# Design review: a nanobody against a PadR-domain protein

The target is the transcription regulator PadR N-terminal domain-containing protein from Bacillota.

Target sequence: MSRANSLQTEQLTDSAYYILLALIVPRHGYAIMKYIEELTDGEVKIGPATLYTLIKKMQKTGYILLNEDDDDRRKTYQLTAKGEWVITAEIERRLRMARHGNAALHQSKEEASHEKE

Starting nanobody, numbered sequentially along the chain: QVQLQESGGGLEQAGDSLRLSCAASGLTFDIYGAGWFRQAPGKEREFVAYIMAILGSTYYTNSVKGRFTISRDNAKNTVYLQMNSLKPEDTAVYYCARKRRASEDFSPSTFDYWGQGTQVTVSS

Predicted structure:
């Protein structure tokens, strides 16, 4: 089968987004889950199965790497340079989406006010 | 109407400093990356410097590292290029541009709005 679907999207699912956020600072897998839950006050919880699946995918795409030093038995993950760019782009995209929403709501209020005249 | 307007260009001697400004109207820089490009006569437009929106990380082409500094002032919706230790090979029209989305690809096609350019001429 040809690789017609080899192009990567830079848009992230919410779970992938939060995992990459947690790895702006290197962390092992349990610390990733704990960080996300604390950051979001429990609104986002990522279980081990989802975490493991996404970690493998992001390692394969080159977004994160495993830092397993000779003297450190703990598996610590961190962003690659490519991963840093991907999470930065996604943060920017989500901020733009929020700004667009606020602008649309403000415009709707102004149009309603002008119609009263 | 979306516009980027460069200013601050001029004629300088080698070793001098110059600061370029890029003011935006009708669009914002604060959540977009921004860059500077330059085009010397007879050459293609080349990447000079880039600044990320959120993290503020900066990137430079090798020939300007240590001499040029890109910065931004979000309150003024303006991006700057401080050019120190100018050399004759820095002579070019300098363009500012807004990055469509963050990426390591600094080719011109990844920028969606461009200024009209400001001339910098450095004599020896």
């Amino acid at each position: 089968m040809s690789r017609a679907n080899s192009l990567q999207t830079e848009q992230l699912t919410d779970s992938a987004y939060y995992i990459l956020l947690a790895l702006i600072v290197p962390r092992h897998g349990y610390a990733i889950m704990k960080y996300i839950e604390e950051l979001t006050d429990g609104e986002v919880k990522i279980g081990p199965a989802t975490l493991y699946t996404l970690i493998k995918k992001m390692q394969k795409t080159g977004y994160i790497l495993l830092n397993e030093d000779d003297d450190d038995r703990r598996k610590t993950y961190q962003l690659t340079a490519k991963g840093e760019w991907v999470i930065t782009a996604e943060i920017e995209r989500r901020l733009r989406m929020a700004r667009h929403g606020n602008a649309a709501l403000h415009q709707s209020k102004e149009e309603a006010s002008h119609e009263k005249e | 109407q979306v516009q980027l307007q460069e200013s601050g260009g001029g004629l300088e001697q080698a070793g001098d400093s110059l600061r370029l400004s890029c003011a935006a109207s009708g669009l914002t820089f604060d959540i977009y990356g921004a860059g500077w490009f330059r085009q010397a006569p007879g050459k293609e437009r080349e990447f000079v410097a880039y600044i990320m929106a959120i993290l503020g990380s900066t990137y430079y082409t090798n020939s300007v590292k240590g001499r040029f500094t890109i910065s931004r002032d979000n309150a003024k919706n303006t991006v700057y290029l401080q050019m120190n230790s100018l050399k004759p090979e820095d002579t070019a029209v300098y363009y500012c541009a807004r990055k469509r989305r963050a990426s390591e690809d600094f080719s011109p096609s990844t920028f969606d709005y461009w200024g009209q350019g400001t001339q910098v001429t450095v004599s020896s």

All structures, and all judgments of whether an edit strengthens, weakens or preserves binding, are computed rather than measured.

## 1. Binder position 105

Changing aspartate 105 to glutamate in CDR3 is computed to be neutral, so the starting design remains the baseline. Neither acid holds a steady contact with the target. Elsewhere, the backbone of binder Ala102 gains a hydrogen bond to target Glu92, while binder Ile31 leaves target Arg96.

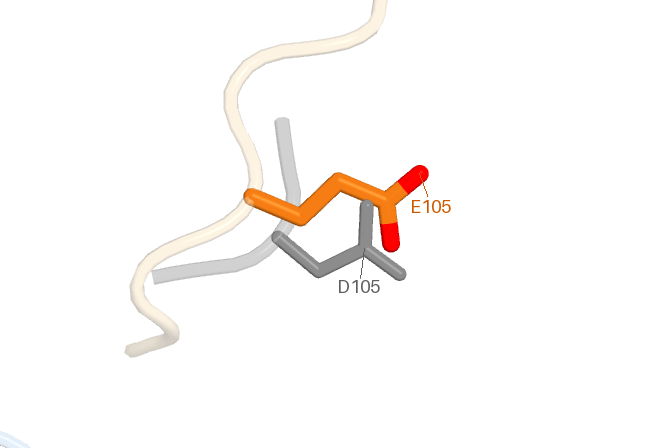
Aspartate 105 to glutamate, with the old side chain gray and the new one orange; target residues, blue in close-ups, are too distant to appear here. Dashes in these pictures mark polar contacts in a single prediction; the text follows the consensus of the predictions, so the two can differ.

## 2. Binder position 53

Alanine 53 to glycine in CDR2 is expected to help and becomes the baseline. Ala53 packs against target Glu92 and hydrogen-bonds to it through the backbone, whereas Gly53 only grazes target Glu84 in a shifted pose.

Binder Ile31, Met52 and Ile54 gain packing on target Ile91, Glu84 and Ile24, respectively. Ile31 leaves target Arg96 and Arg99, and binder Asp30 loses its salt bridge to Arg99. Removing the methyl group may let the loop settle onto more hydrophobic surface.

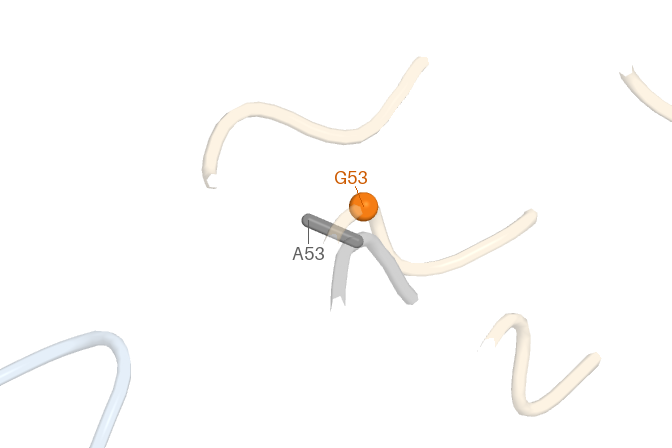
Alanine 53 to glycine, with the old binder laid onto the new pose.

## 3. Binder position 57

Serine 57 to phenylalanine in CDR2 is expected to make little difference, and serine stays. A hydrogen bond to target Glu84 gives way to ring packing on target Thr88 in a different pose, possibly an even trade.

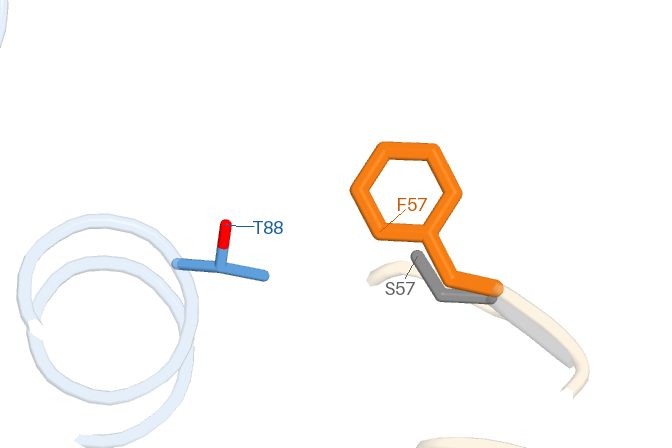
Serine 57 to phenylalanine near target Thr88, with the old binder laid onto the new pose.

## 4. Binder position 99

In CDR3, lysine 99 to arginine is computed to be unfavorable and is dropped. Lysine lies against target Trp85, but arginine finds no lasting contact and the pose changes. Since both are positive, side-chain shape probably matters here.

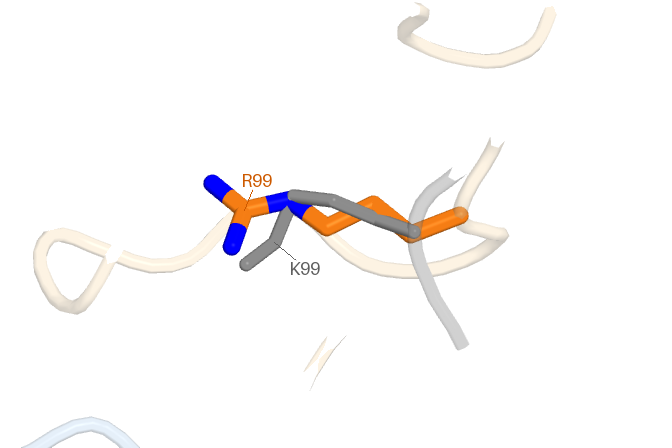
Lysine 99 to arginine, with the old binder laid onto the new pose.

## 5. Binder position 50

Tyrosine 50 to tryptophan in CDR2 is expected to hurt, so the baseline keeps tyrosine. Both rings rest on target Trp85, and the contacts do not explain the difference.

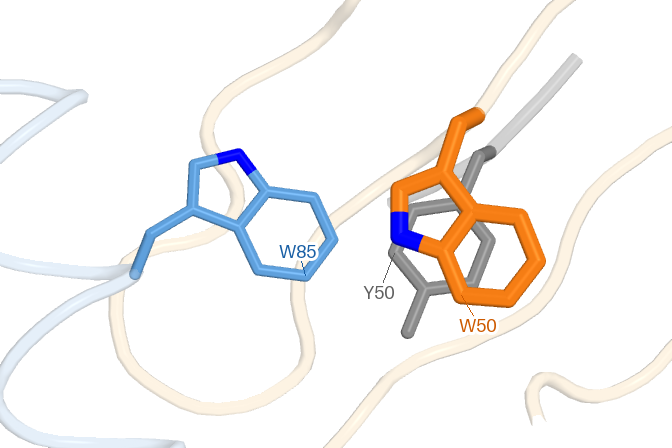
Tyrosine 50 to tryptophan beside target Trp85.

## 6. Binder position 32

The CDR1 edit tyrosine 32 to lysine is computed to be neutral and is not kept. Lysine preserves the packing on target Glu92 and adds a salt bridge to it. The cost of stripping water from the charges may cancel their attraction.

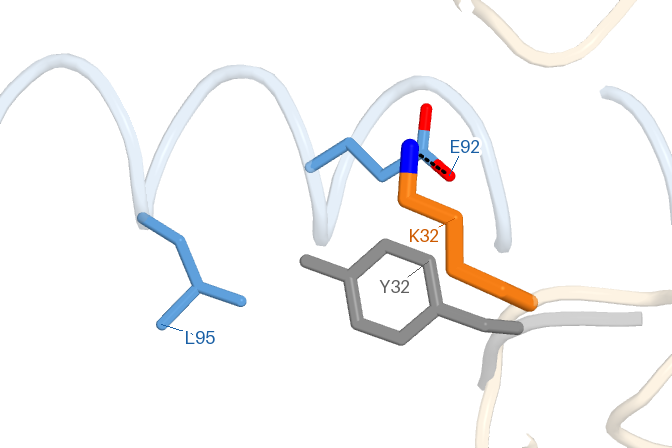
Tyrosine 32 to lysine, with target Glu92 and Leu95.

## 7. Binder position 32

At the same site, tyrosine 32 to leucine is computed to be favorable and joins the baseline. Leucine packs against target Glu92 as tyrosine does, while binder Ile54 loses its packing on target Glu84. A compact nonpolar side chain may fit better than tyrosine or lysine, though the contacts offer no clear reason.

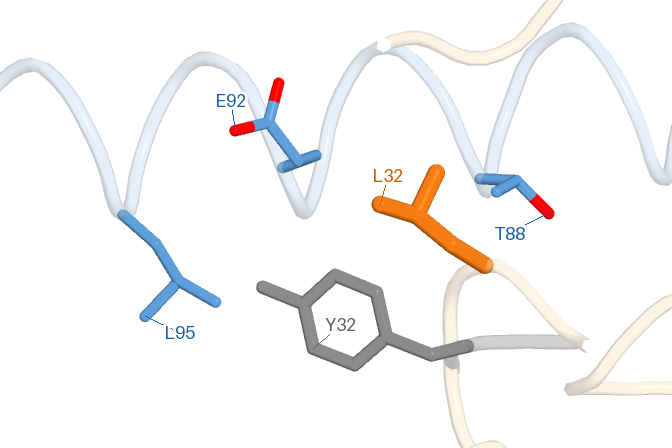
Tyrosine 32 to leucine, with target Thr88, Glu92 and Leu95.

## 8. Binder positions 30, 31, 104 and 105

This variant combines aspartate 30 to serine and isoleucine 31 to leucine in CDR1 with glutamate 104 to proline and aspartate 105 to glutamate in CDR3. The set is expected to help, and all four edits enter the baseline.

Where Ile31 packs only on target Ile91, Leu31 also covers target Thr88 and Glu92. Binder Arg101 gains a salt bridge to Glu92 as binder Leu32 leaves it. Pro104 keeps its predecessor's contact with target Trp85, and positions 30 and 105 still have no steady partner. Broader packing, the new ion pair or a stiffer CDR3 could contribute, but no single edit can be credited.

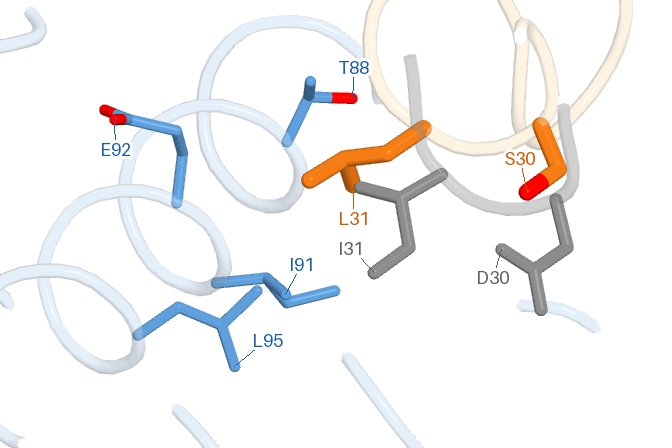
Isoleucine 31 to leucine and aspartate 30 to serine, with target Thr88, Ile91, Glu92 and Leu95.

## 9. Binder positions 28, 30, 32 and 105

Threonine 28 to aspartate, serine 30 to aspartate and leucine 32 to tyrosine in CDR1, with glutamate 105 to aspartate in CDR3, are together expected to hurt greatly. The baseline stands.

The pose shifts, and previously unengaged position 28 forms a salt bridge with target Arg99. Position 32 moves from brushing target Thr88 to brushing Glu92 and Arg96, while 30 and 105 remain unengaged. Binder Leu31 gives up target Thr88, Ile91 and Glu92 for Leu95, a loss that may outweigh the new ion pair.

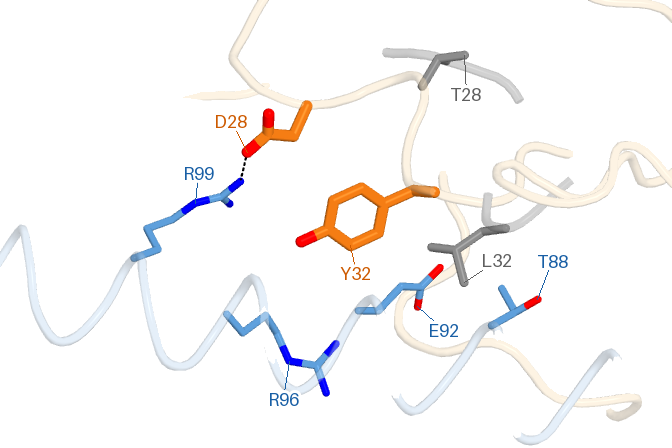
Leucine 32 to tyrosine and threonine 28 to aspartate, with target Thr88, Glu92, Arg96 and Arg99.

## 10. Binder position 101

Arginine 101 to phenylalanine in CDR3 is computed to be unfavorable, so arginine stays. It forms a salt bridge with target Glu92 and packs against target Arg96, whereas phenylalanine only skims Glu92. Those interactions seem worth the cost of placing two positive charges close together.

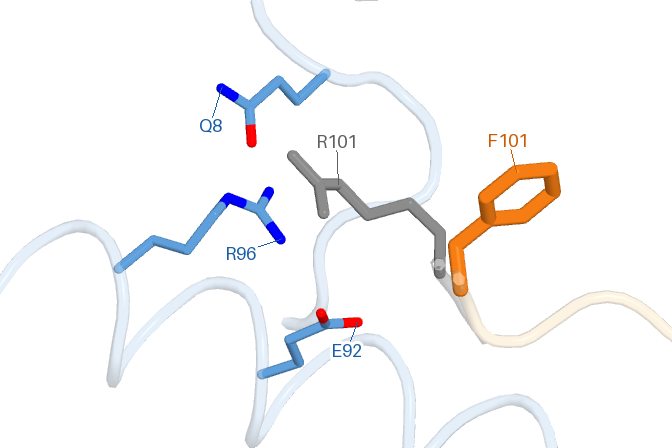
Arginine 101 to phenylalanine, with target Gln8, Glu92 and Arg96.

## 11. Binder positions 59, 101, 103 and 106

Tyrosine 59 to arginine in CDR2 accompanies arginine 101 to lysine, serine 103 to asparagine and phenylalanine 106 to arginine in CDR3. The variant is computed to be strongly unfavorable and is discarded.

In the baseline, Tyr59 and Phe106 pack against target Trp85, Ser103 grazes it, and Arg101 pairs with target Glu92. The variant cannot be placed reliably, so its contacts are unknown. Replacing two aromatic partners of Trp85 with charges is one plausible cause.

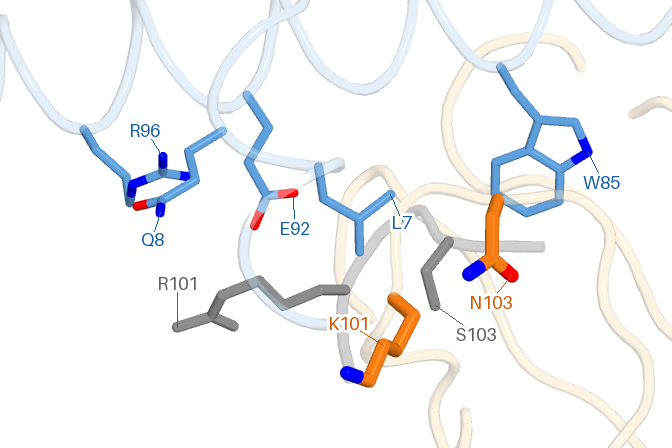
Arginine 101 to lysine and serine 103 to asparagine, with target residues including Trp85, Glu92 and Arg96.

## 12. Binder position 56

Within CDR2, glycine 56 to proline is expected to hurt severely and is not kept. Glycine's backbone hydrogen bond to target Glu84 disappears. Binder Ile54 loses its own backbone bond to Glu84 and its packing on target Ile24 and Thr88, although binder Leu32 regains target Glu92. Proline lacks an amide hydrogen and restricts the backbone, which probably disrupts the loop's fit.

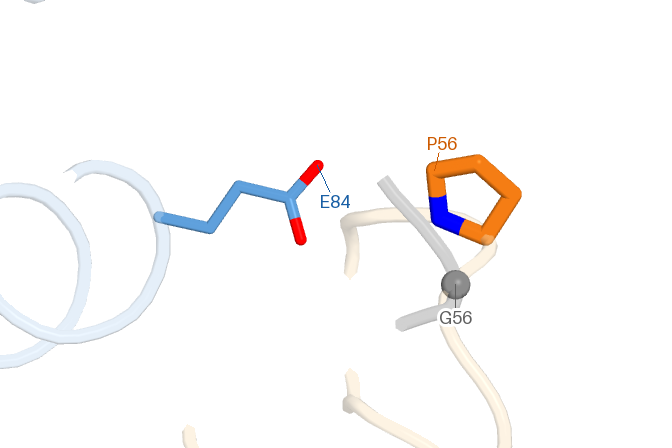
Glycine 56 to proline beside target Glu84.

## 13. Binder positions 31, 55, 102 and 106

Spanning all three CDRs, leucine 31 to tyrosine, leucine 55 to alanine, alanine 102 to leucine and phenylalanine 106 to leucine are jointly computed to be highly unfavorable. None is carried forward.

Tyr31 keeps leucine's contacts, reaches target Leu95 and hydrogen-bonds to target Glu92, while Leu102 retains alanine's partners. Ala55 holds target Glu84 but loses Ile24 and Leu79, and Leu106 loses target Trp85. Elsewhere, binder Met52 gains target Thr88 and binder Arg101 stops packing on target Arg96. Lost hydrophobic packing may dominate, but the edits cannot be separated.

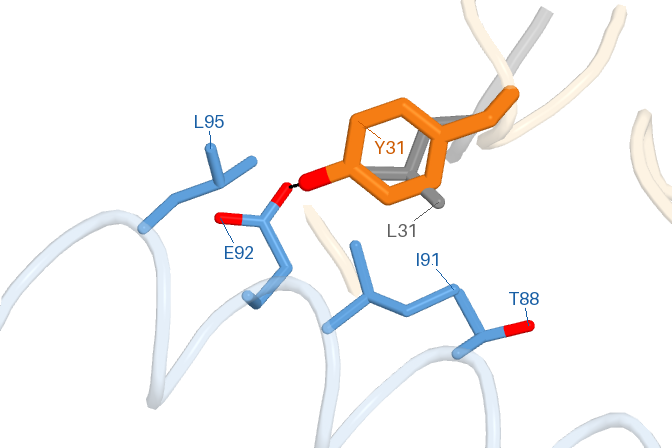
Leucine 31 to tyrosine, with target Thr88, Ile91, Glu92 and Leu95.

## 14. Binder positions 53, 59, 101 and 106

Glycine 53 to alanine and tyrosine 59 to arginine in CDR2, plus arginine 101 to serine and phenylalanine 106 to tyrosine in CDR3, are expected to hurt greatly. The baseline is unchanged.

No reliable pose emerges. The set reverses the earlier glycine edit, alters two partners of target Trp85 and removes the charge that pairs with target Glu92. Any of these could contribute.

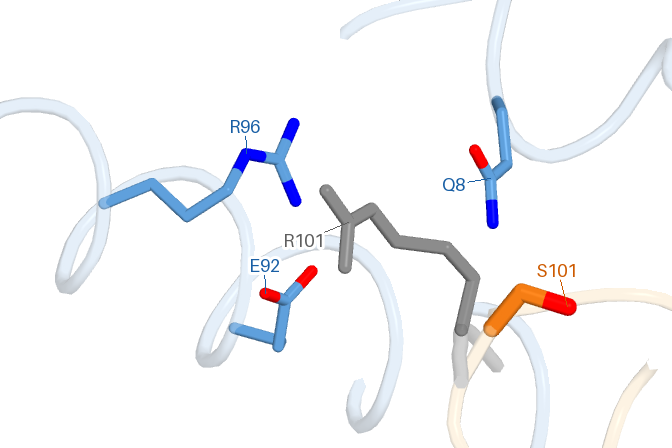
Arginine 101 to serine near target Gln8, Glu92 and Arg96, with the variant laid onto the baseline pose.

## 15. Binder position 59

Tyrosine 59 to phenylalanine in CDR2 is computed to be roughly neutral, and tyrosine stays. The ring still packs on target Trp85 but loses the hydrogen bond to it. The hydroxyl appears dispensable, though other gains may compensate: binder Leu32 and Ile54 pack on target Glu92 and Glu84, respectively, and binder Ala102 forms a backbone hydrogen bond to Glu92.

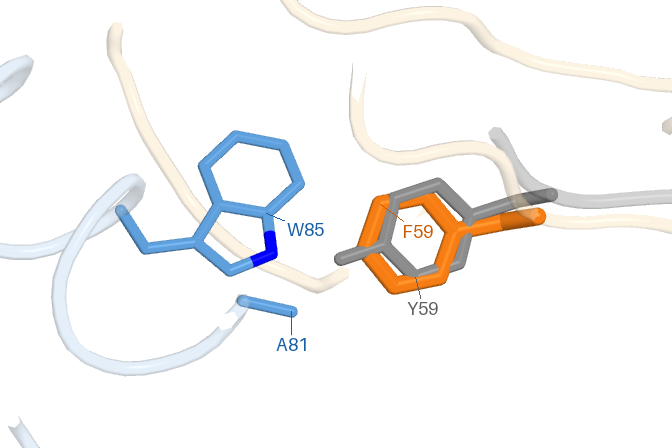
Tyrosine 59 to phenylalanine, with target Ala81 and Trp85.

## 16. Binder position 54

Changing isoleucine 54 to tyrosine in CDR2 is expected to hurt badly, so isoleucine remains. It packs on target Ile24 and Thr88 and makes a backbone hydrogen bond to target Glu84, none of which tyrosine sustains. Binder Leu55 and Gly56 also lose their backbone bonds to Glu84, and Leu55 leaves target Leu79. The larger ring probably displaces the loop.

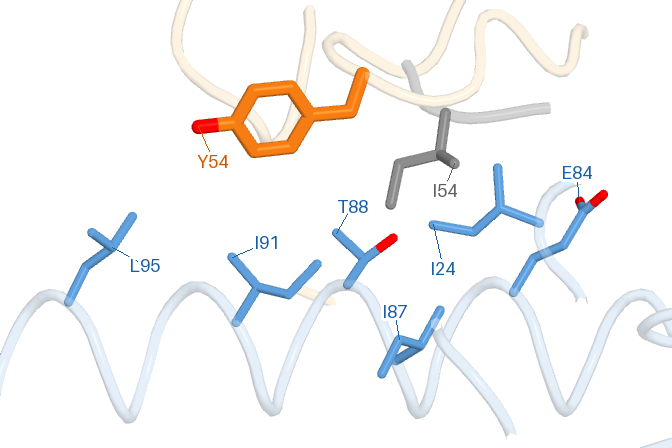
Isoleucine 54 to tyrosine, with target residues including Ile24, Glu84 and Thr88.

## The best design and what the target favors

The best design is variant 8, predicted to be far better than the start, with a moderately confident interface. It carries Ser30, Leu31, Leu32, Gly53, Pro104 and Glu105.

Final sequence: QVQLQESGGGLEQAGDSLRLSCAASGLTFSLLGAGWFRQAPGKEREFVAYIMGILGSTYYTNSVKGRFTISRDNAKNTVYLQMNSLKPEDTAVYYCARKRRASPEFSPSTFDYWGQGTQVTVSS

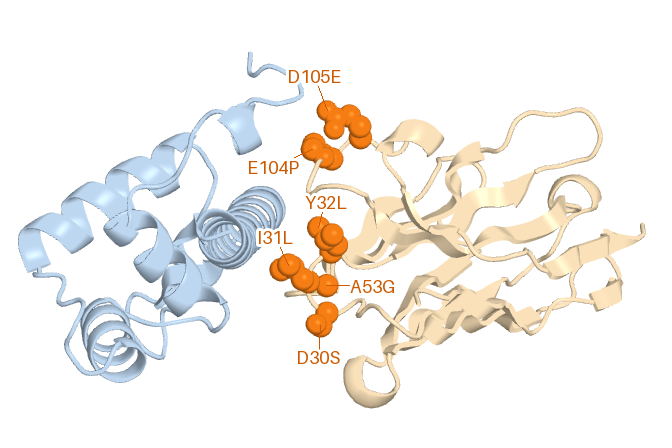
The final complex, with the target pale blue, the binder pale orange and side chains that differ from the start as orange spheres.

The predictions favor surrounding target Trp85 with binder Tyr50, Met52, Tyr59, Lys99, Ala102, Pro104 and Phe106, with phenylalanine also acceptable at 59. They favor a CDR2 whose backbone at 54 to 57 hydrogen-bonds to target Glu84, with glycines at 53 and 56 and aliphatic side chains at 54 and 55 against target Ile24. Farther along the target helix, they prefer leucine at binder position 32 and binder Arg101 paired with target Glu92. Binder Leu31 packs there too, though its support comes only from combined edits.

The predictions argue against tyrosine at binder position 54, proline at 56, tryptophan at 50, arginine at 99 and phenylalanine at 101. Less certainly, they discourage removing the rings at 59 and 106, or trading established packing for an extra salt bridge.